# A nanobody on a helix of an AsnC family protein

The surface covered by the binder is one face of a helix, where small and nonpolar side chains lie between two glutamates. The target is an AsnC family protein from Saccharopolyspora, possibly a single domain of it, and the binder is a nanobody.

Target sequence: MGLQALIGVFAAAGTTREALTALLTEQEEIARAWTTAGSADALALIHARDSDHLEQIILRLQRTKAVVHTRTQILLTELVSRG

Starting nanobody: QVQLVESGGGSVQAGGSLRLSCAASGNLDNMLAVGWFRQAPGKEREGVAALSVVTDSTYYADSVKGRFTVSLDNAKNTVYLQMNSLKPEDTALYYCAATNRPVRPSDIRASDYNYWGQGTQVTVSA

The two are predicted to dock like this:
Amino acid sequence: MGLQALIGVFAAAGTTREALTALLTEQEEIARAWTTAGSADALALIHARDSDHLEQIILRLQRTKAVVHTRTQILLTELVSRG
Amino acid sequence: QVQLVESGGGSVQAGGSLRLSCAASGNLDNMLAVGWFRQAPGKEREGVAALSVVTDSTYYADSVKGRFTVSLDNAKNTVYLQMNSLKPEDTALYYCAATNRPVRPSDIRASDYNYWGQGTQVTVSA
């Protein structure tokens, strides 16, 4: 009934890993998060109740001074699950 | 590293207000959360309020919600606790604390904080 999404977080210059970790830790909806060797500074796996809740999470992140930009992908069908 | 010095404590009658200040020497910008704790005689230290330096979100213990407000003035490097509608049960030694570790500030848990002030006494008379 809920949504899963991956949110890429693009942090302001000079944001430490510790500050990014703290920001993400405060978001109750984040199940897991990683730093990446890609375009975003972090990638967070989130659980939202519905699209309104997802929007609330996105806006909350965007209002944070350390966050310059976000990019969201809603996850649909899980194709593989191991472990 | 940061040093914290509280001020603004004192005696007040029930229903009154006090504003506690916590002046930081050193760089609060390296801190991830700041908070206020209190300890009454014979009791364990308990969390009162916390503020995330990263998100500016504030968190409160249920016993003070709606009456107390935590804030941070970055320009003055000072953390405040505005205490309104004070009750005798608010009588305690109030501590300012900060942490540079990624924590969940909503827990307002003393073990999460690694920098502490010496405390300022608040006494509320019936």

Numbering runs sequentially along each chain, without an antibody numbering scheme. At the start, binder L32 in CDR1, V54 in CDR2 and P102 in CDR3 together cover target E18, A19, T21, A22 and L23. Binder S52, T55 and Y59 donate or share hydrogen bonds with target E26, and binder P105 rests against it.

All structures, and the effects of every sequence change, are inferred by computation rather than measured. Each trial makes replacements in the current lead, initially the starting nanobody, and is compared with it.

## Trial 1: V54L + Y59R + P105V

In CDR2, V54 lies against target A19 and L23, and Y59 hydrogen-bonds to target E26. P105 in CDR3 also touches E26.

Predicted affinity is lower, and the starting design remains the lead. The variant has no reliable modelled position, so its contacts are unknown. A bulkier leucine or the loss of proline's backbone restraint could contribute.

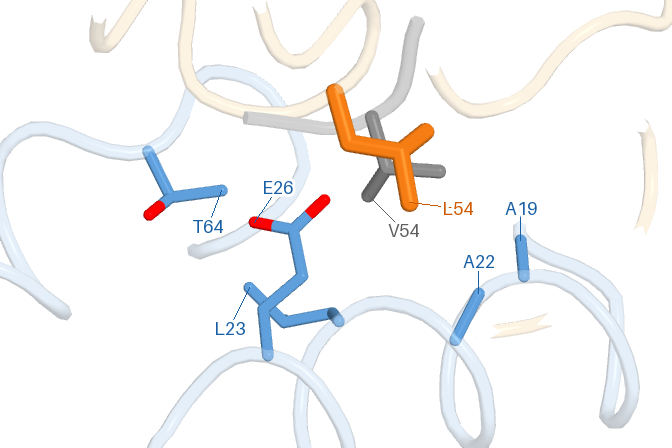
V54L beside target A19, A22, L23, E26 and T64, with the old side chain gray, the new one orange and target residues blue. In every panel, a dashed line is a polar contact in that particular model; the description keeps to bonds found in a majority of the models.

## Trial 2: L32Y + T55S + P102Y

Binder L32 touches target E18, A19 and A22, while P102 touches E18, T21 and A22. T55 leans on target L23 and E26 and hydrogen-bonds to the latter.

This variant is expected to be a stronger binder, and all three replacements carry forward. Y32 rests on A22, Y102 spans T21, A22 and T25, and S55 keeps the bond to E26. Elsewhere, binder V54 shifts from A19 to A22, R104 gains contact with target E26 and E28, and Y59 loses its hydrogen bond. Broad rings may suit the helix's small side chains, though no single replacement can be credited.

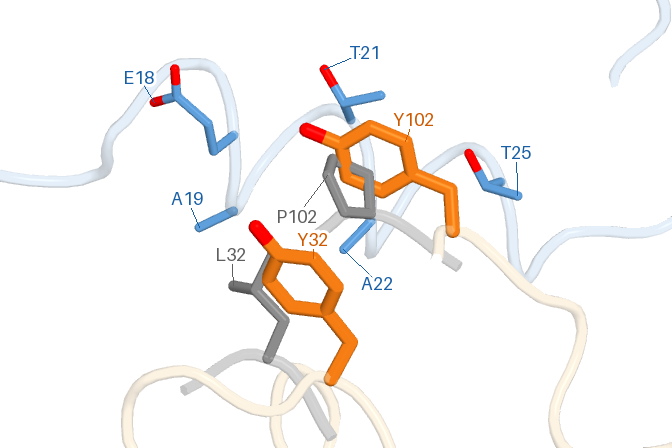
P102Y and L32Y with target E18, A19, T21, A22 and T25.

## Trial 3: D56Q + Y102R

D56 in CDR2 forms a salt bridge with target K65, and Y102 covers target T21, A22 and T25.

Predicted affinity falls sharply, so the current lead stands. No dependable complex emerges. Glutamine lacks the charge for a salt bridge, and flexible arginine may cover the helix less well than a ring.

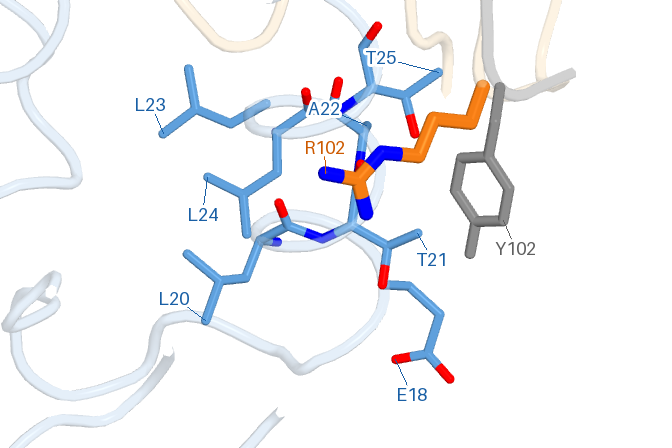
Y102R, laid onto the earlier design's pose, near target E18, T21, A22 and T25.

## Trial 4: S55H + Y59T + P105D

Binder S55 hydrogen-bonds to target E26, which Y59 only grazes and P105 presses against.

The result is expected to be a much weaker binder and is set aside. Its placement is uncertain, but aspartate at 105 would plausibly repel E26, and histidine may be too large for the serine's space.

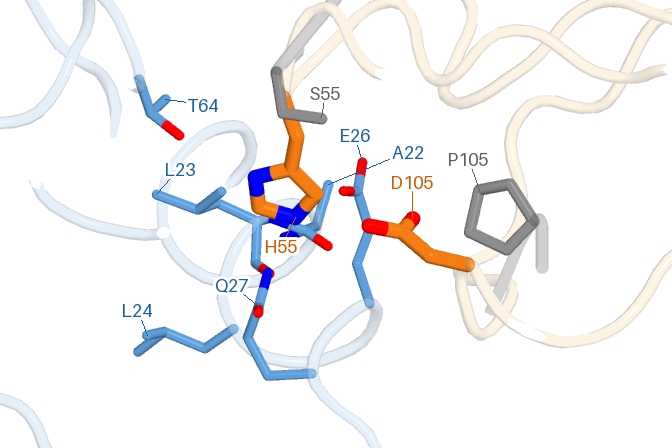
S55H and P105D, laid onto the earlier design's pose, near target L23, E26, Q27 and T64.

## Trial 5: Y32S + Y102F

Both binder tyrosines sit on the target helix, Y32 on A22 and Y102 on T21, A22 and T25.

Predicted affinity is far lower, and both tyrosines stay. With no trustworthy arrangement to inspect, the cause could be the lost ring at 32, the lost hydroxyl at 102, or both.

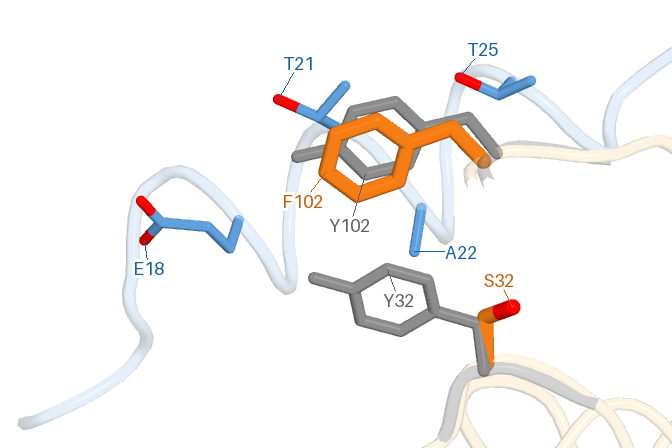
Y102F and Y32S with target E18, T21, A22 and T25.

## Trial 6: D56N + V103I + R104T

Binder D56 pairs with target K65, and V103 brushes target T25 and E26. R104 lies along target E26 and E28, forming a salt bridge with E28.

A much weaker binder is expected, leaving the lead unchanged. The variant cannot be placed with confidence. It removes the binder's charge from both salt bridges, a likely cost.

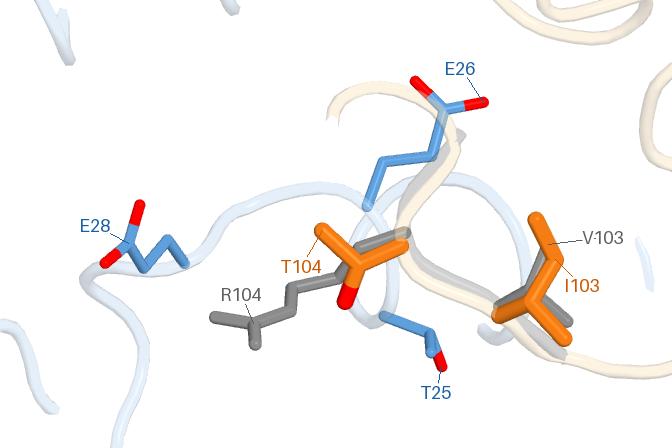
R104T and V103I, laid onto the earlier design's pose, beside target T25, E26 and E28.

## Trial 7: Y32N + Y102F

Binder Y32 rests on target A22, which it shares with Y102, whose ring also reaches T21 and T25.

Predicted affinity drops steeply, and the pair is discarded. The modelled position is unreliable. Asparagine, like serine, is small and polar and may cover alanine poorly, but Y102F accompanies both and could explain either result.

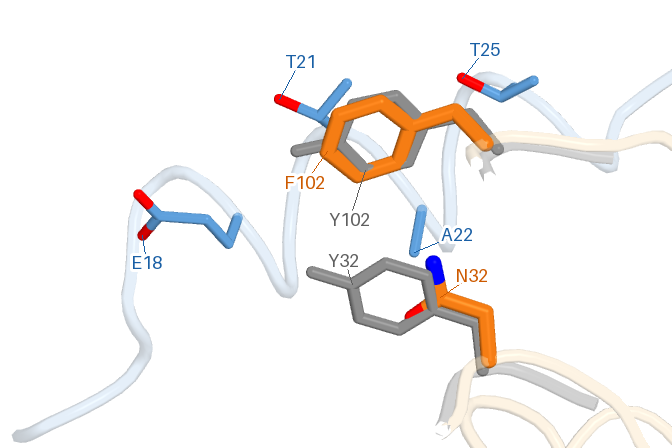
Y102F and Y32N beside target E18, T21, A22 and T25.

## Trial 8: R104H + P105H

In CDR3, R104 touches target E26 and salt-bridges to E28, while P105 sits against E26.

The current lead holds, since this variant is expected to be a far weaker binder. Its contacts cannot be assigned. Histidine is shorter than arginine and mostly neutral, so it probably pairs poorly with E28, and losing proline may loosen the loop.

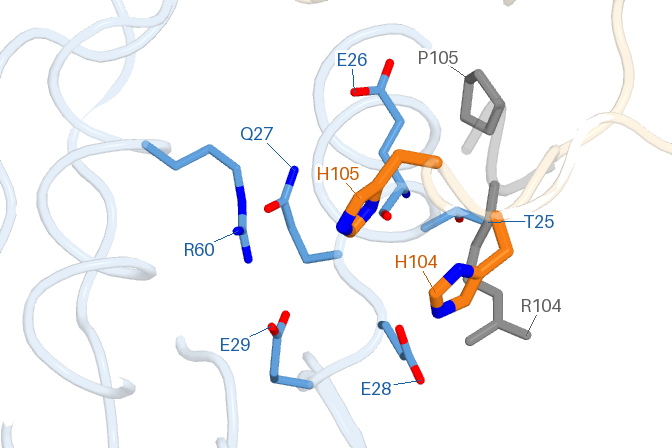
R104H and P105H, laid onto the earlier design's pose, near target T25, E26, E28 and R60.

## Trial 9: Y32F + V54I + S55F

Binder Y32 and V54 both touch target A22, and V54 also meets L23. S55 hydrogen-bonds to target E26.

Predicted affinity is much lower, and nothing carries forward. No clear binding arrangement appears. Phenylalanine at 55 puts a bulky, nonpolar group beside a carboxylate, a likely burden, although the two subtler replacements may also matter.

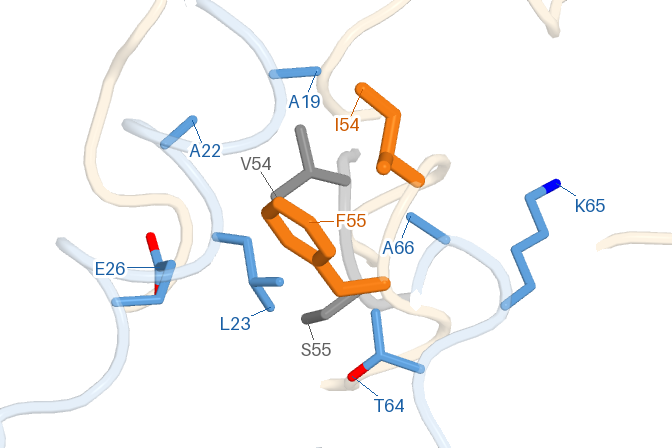
V54I and S55F near target A22, L23, E26, T64 and K65.

## Trial 10: S57R + Y59F

In CDR2, S57 has no consistent contact with the target, and Y59 only skims target E26.

Predicted affinity is much higher, and this variant becomes the current lead. R57 forms a salt bridge with E26 and lies against target R60, despite their like charges. F59 remains marginal. The new charge pair is the likeliest reason, though the replacements are not tested separately. In this lead, both binder Y32 and Y102 also reach target E18, while D56 hardly touches K65.

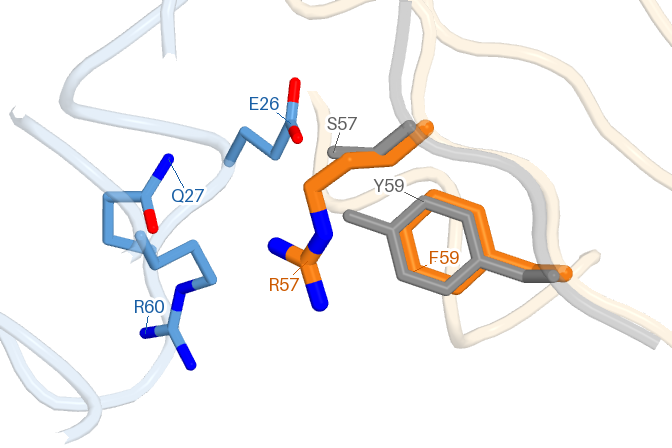
S57R and Y59F with target E26, Q27 and R60.

## Trial 11: Y32V + Y102P

Binder Y32 covers target E18 and A22, and Y102 covers E18, T21, A22 and T25.

This variant is expected to be a much weaker binder, so the tyrosines remain. V32 keeps only A22, and P102 only T21 and T25. Neither reaches E18, which suggests that the smaller side chains leave too much of the helix uncovered.

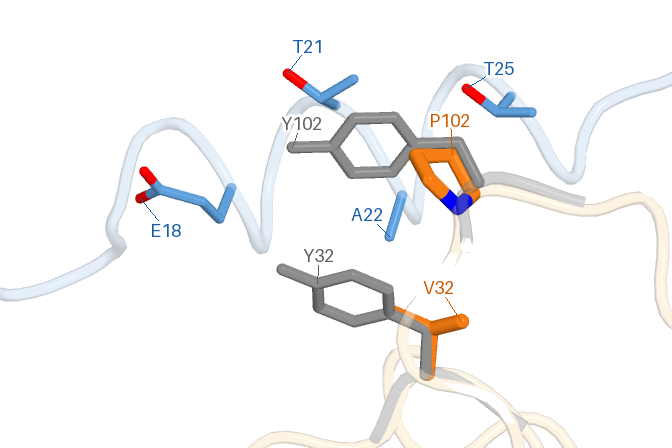
Y102P and Y32V against target E18, T21, A22 and T25.

## Trial 12: S55T + D56Y + R57Q

Binder S55 hydrogen-bonds to target E26, and D56 grazes K65. R57 bridges to E26 alongside target R60.

Predicted affinity declines greatly, and the lead is retained. The complex is too uncertain to read. Glutamine can hydrogen-bond but cannot balance E26's charge, which may account for part of the loss.

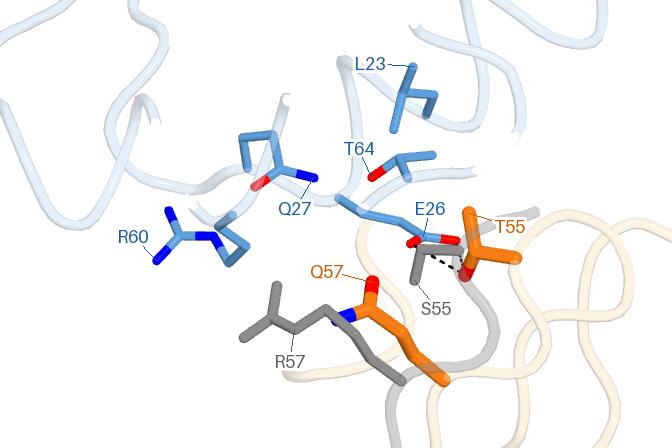
R57Q and S55T near target L23, E26, Q27, R60 and T64.

## Trial 13: R57D + Y102R + V103Y

Binder R57 pairs with target E26 and touches R60. Y102 covers the helix from E18 to T25, and V103 lightly meets T25 and E26.

A far weaker binder is expected, and the replacements are dropped. No reliable fit is found. Aspartate at 57 would probably repel E26, whatever attraction R60 offers, and position 102 again loses its ring.

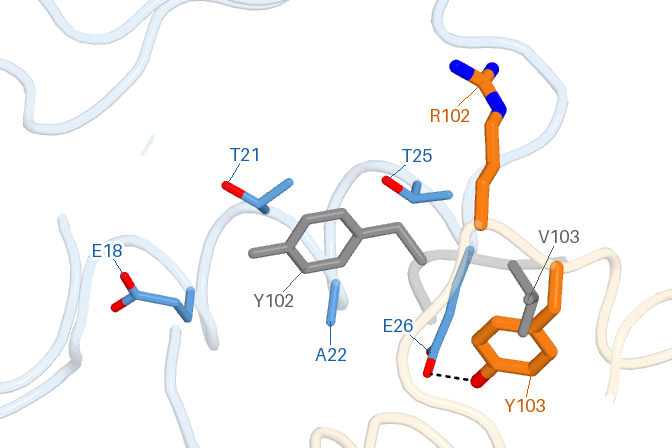
Y102R and V103Y beside target E18, T21, A22, T25 and E26.

## Trial 14: S52E + R57Y

Both CDR2 residues engage target E26, S52 through a hydrogen bond and R57 through a salt bridge. R57 also contacts target R60.

Predicted affinity is far below that of the current lead, which stays. The variant's position is unresolved, but adding a negative charge near E26 while removing a positive one is likely to be unfavorable.

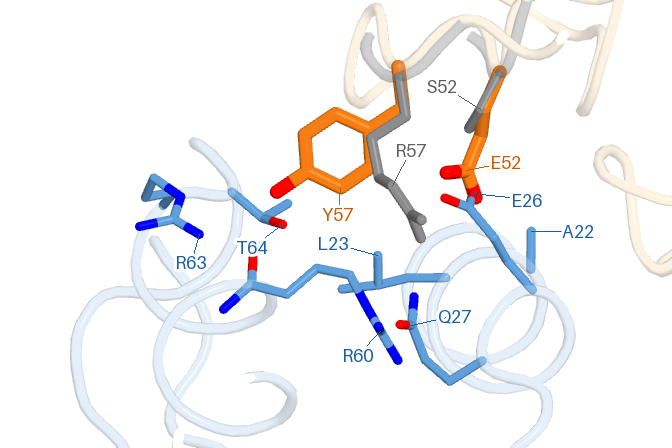
R57Y and S52E, laid onto the earlier design's pose, near target L23, E26, Q27 and R60.

## Trial 15: S55T + D56G

Binder S55 hydrogen-bonds to target E26, while D56 makes only slight contact with K65.

The variant is expected to be a much weaker binder and is not kept. It has no dependable placement, and the old contacts do not explain so large a loss, since threonine made the same bond in the starting design. Glycine may make CDR2 too flexible.

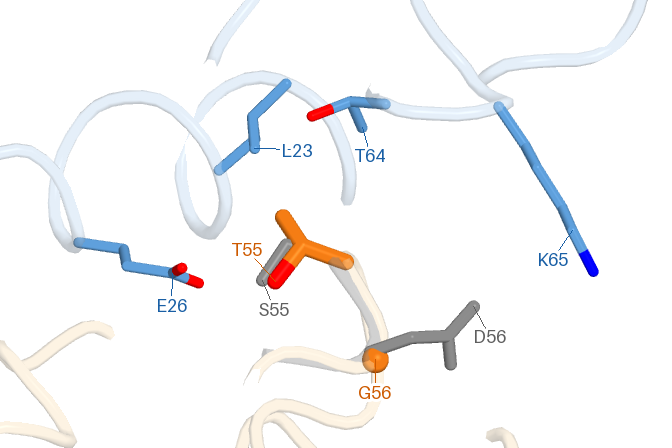
S55T and D56G, laid onto the earlier design's pose, near target L23, E26, T64 and K65.

## Trial 16: V54N + D56S

Binder V54 sits against target A22 and L23, and D56 is at the fringe of K65.

Predicted affinity is much lower, so the current lead is unchanged. The new contacts are unknown. Polar asparagine probably suits this nonpolar patch poorly, and D56 may matter more than its light contact suggests.

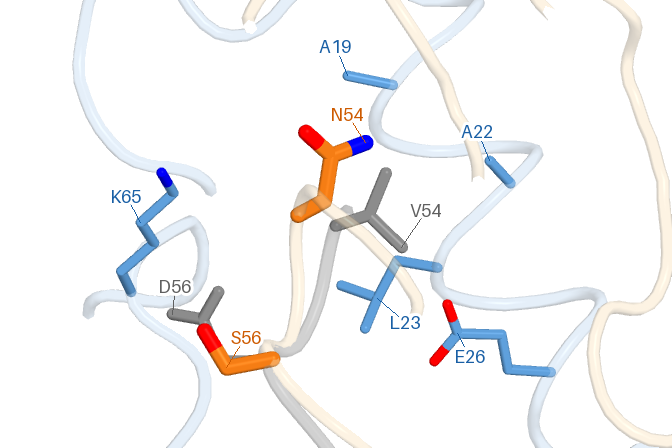
V54N and D56S with target A19, A22, L23, E26 and K65.

## What this target wants from a binder

The best design is the trial 10 variant, carrying L32Y + T55S + S57R + Y59F + P102Y. It is expected to be a much stronger binder than the start, with moderate confidence in its modelled interface.

Final sequence: QVQLVESGGGSVQAGGSLRLSCAASGNLDNMYAVGWFRQAPGKEREGVAALSVVSDRTFYADSVKGRFTVSLDNAKNTVYLQMNSLKPEDTALYYCAATNRYVRPSDIRASDYNYWGQGTQVTVSA

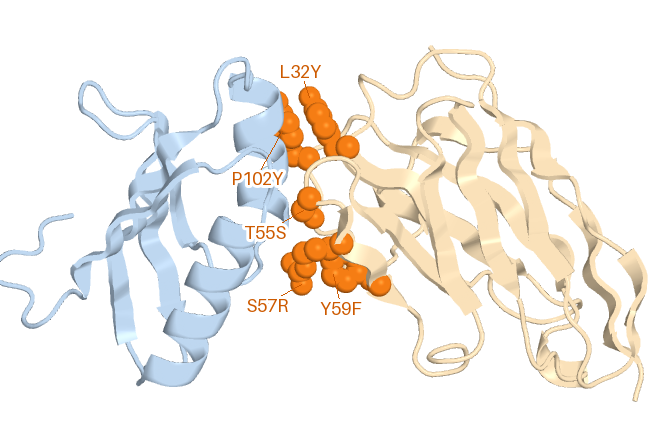
The whole final complex, with the target pale blue, the binder pale orange and side chains that differ from the start as orange spheres.

The predictions favor broad coverage of the helix: tyrosines at binder positions 32 and 102 over target E18, T21, A22 and T25, with a compact nonpolar valine at 54 against A22 and L23. Around target E26, they favor small hydroxyl side chains at 52 and 55, arginine at 57 and proline at 105. Arginine at 104 supplies a further salt bridge, to target E28.

Because the replacements come in groups, these preferences are inferences. The predictions argue against shrinking the tyrosines, removing either arginine, or placing acidic or bulky groups in the positions next to E26 held by S52, S55 and P105. They also favor leaving D56 alone, since every variant that replaces it has much lower predicted affinity, though always alongside other changes.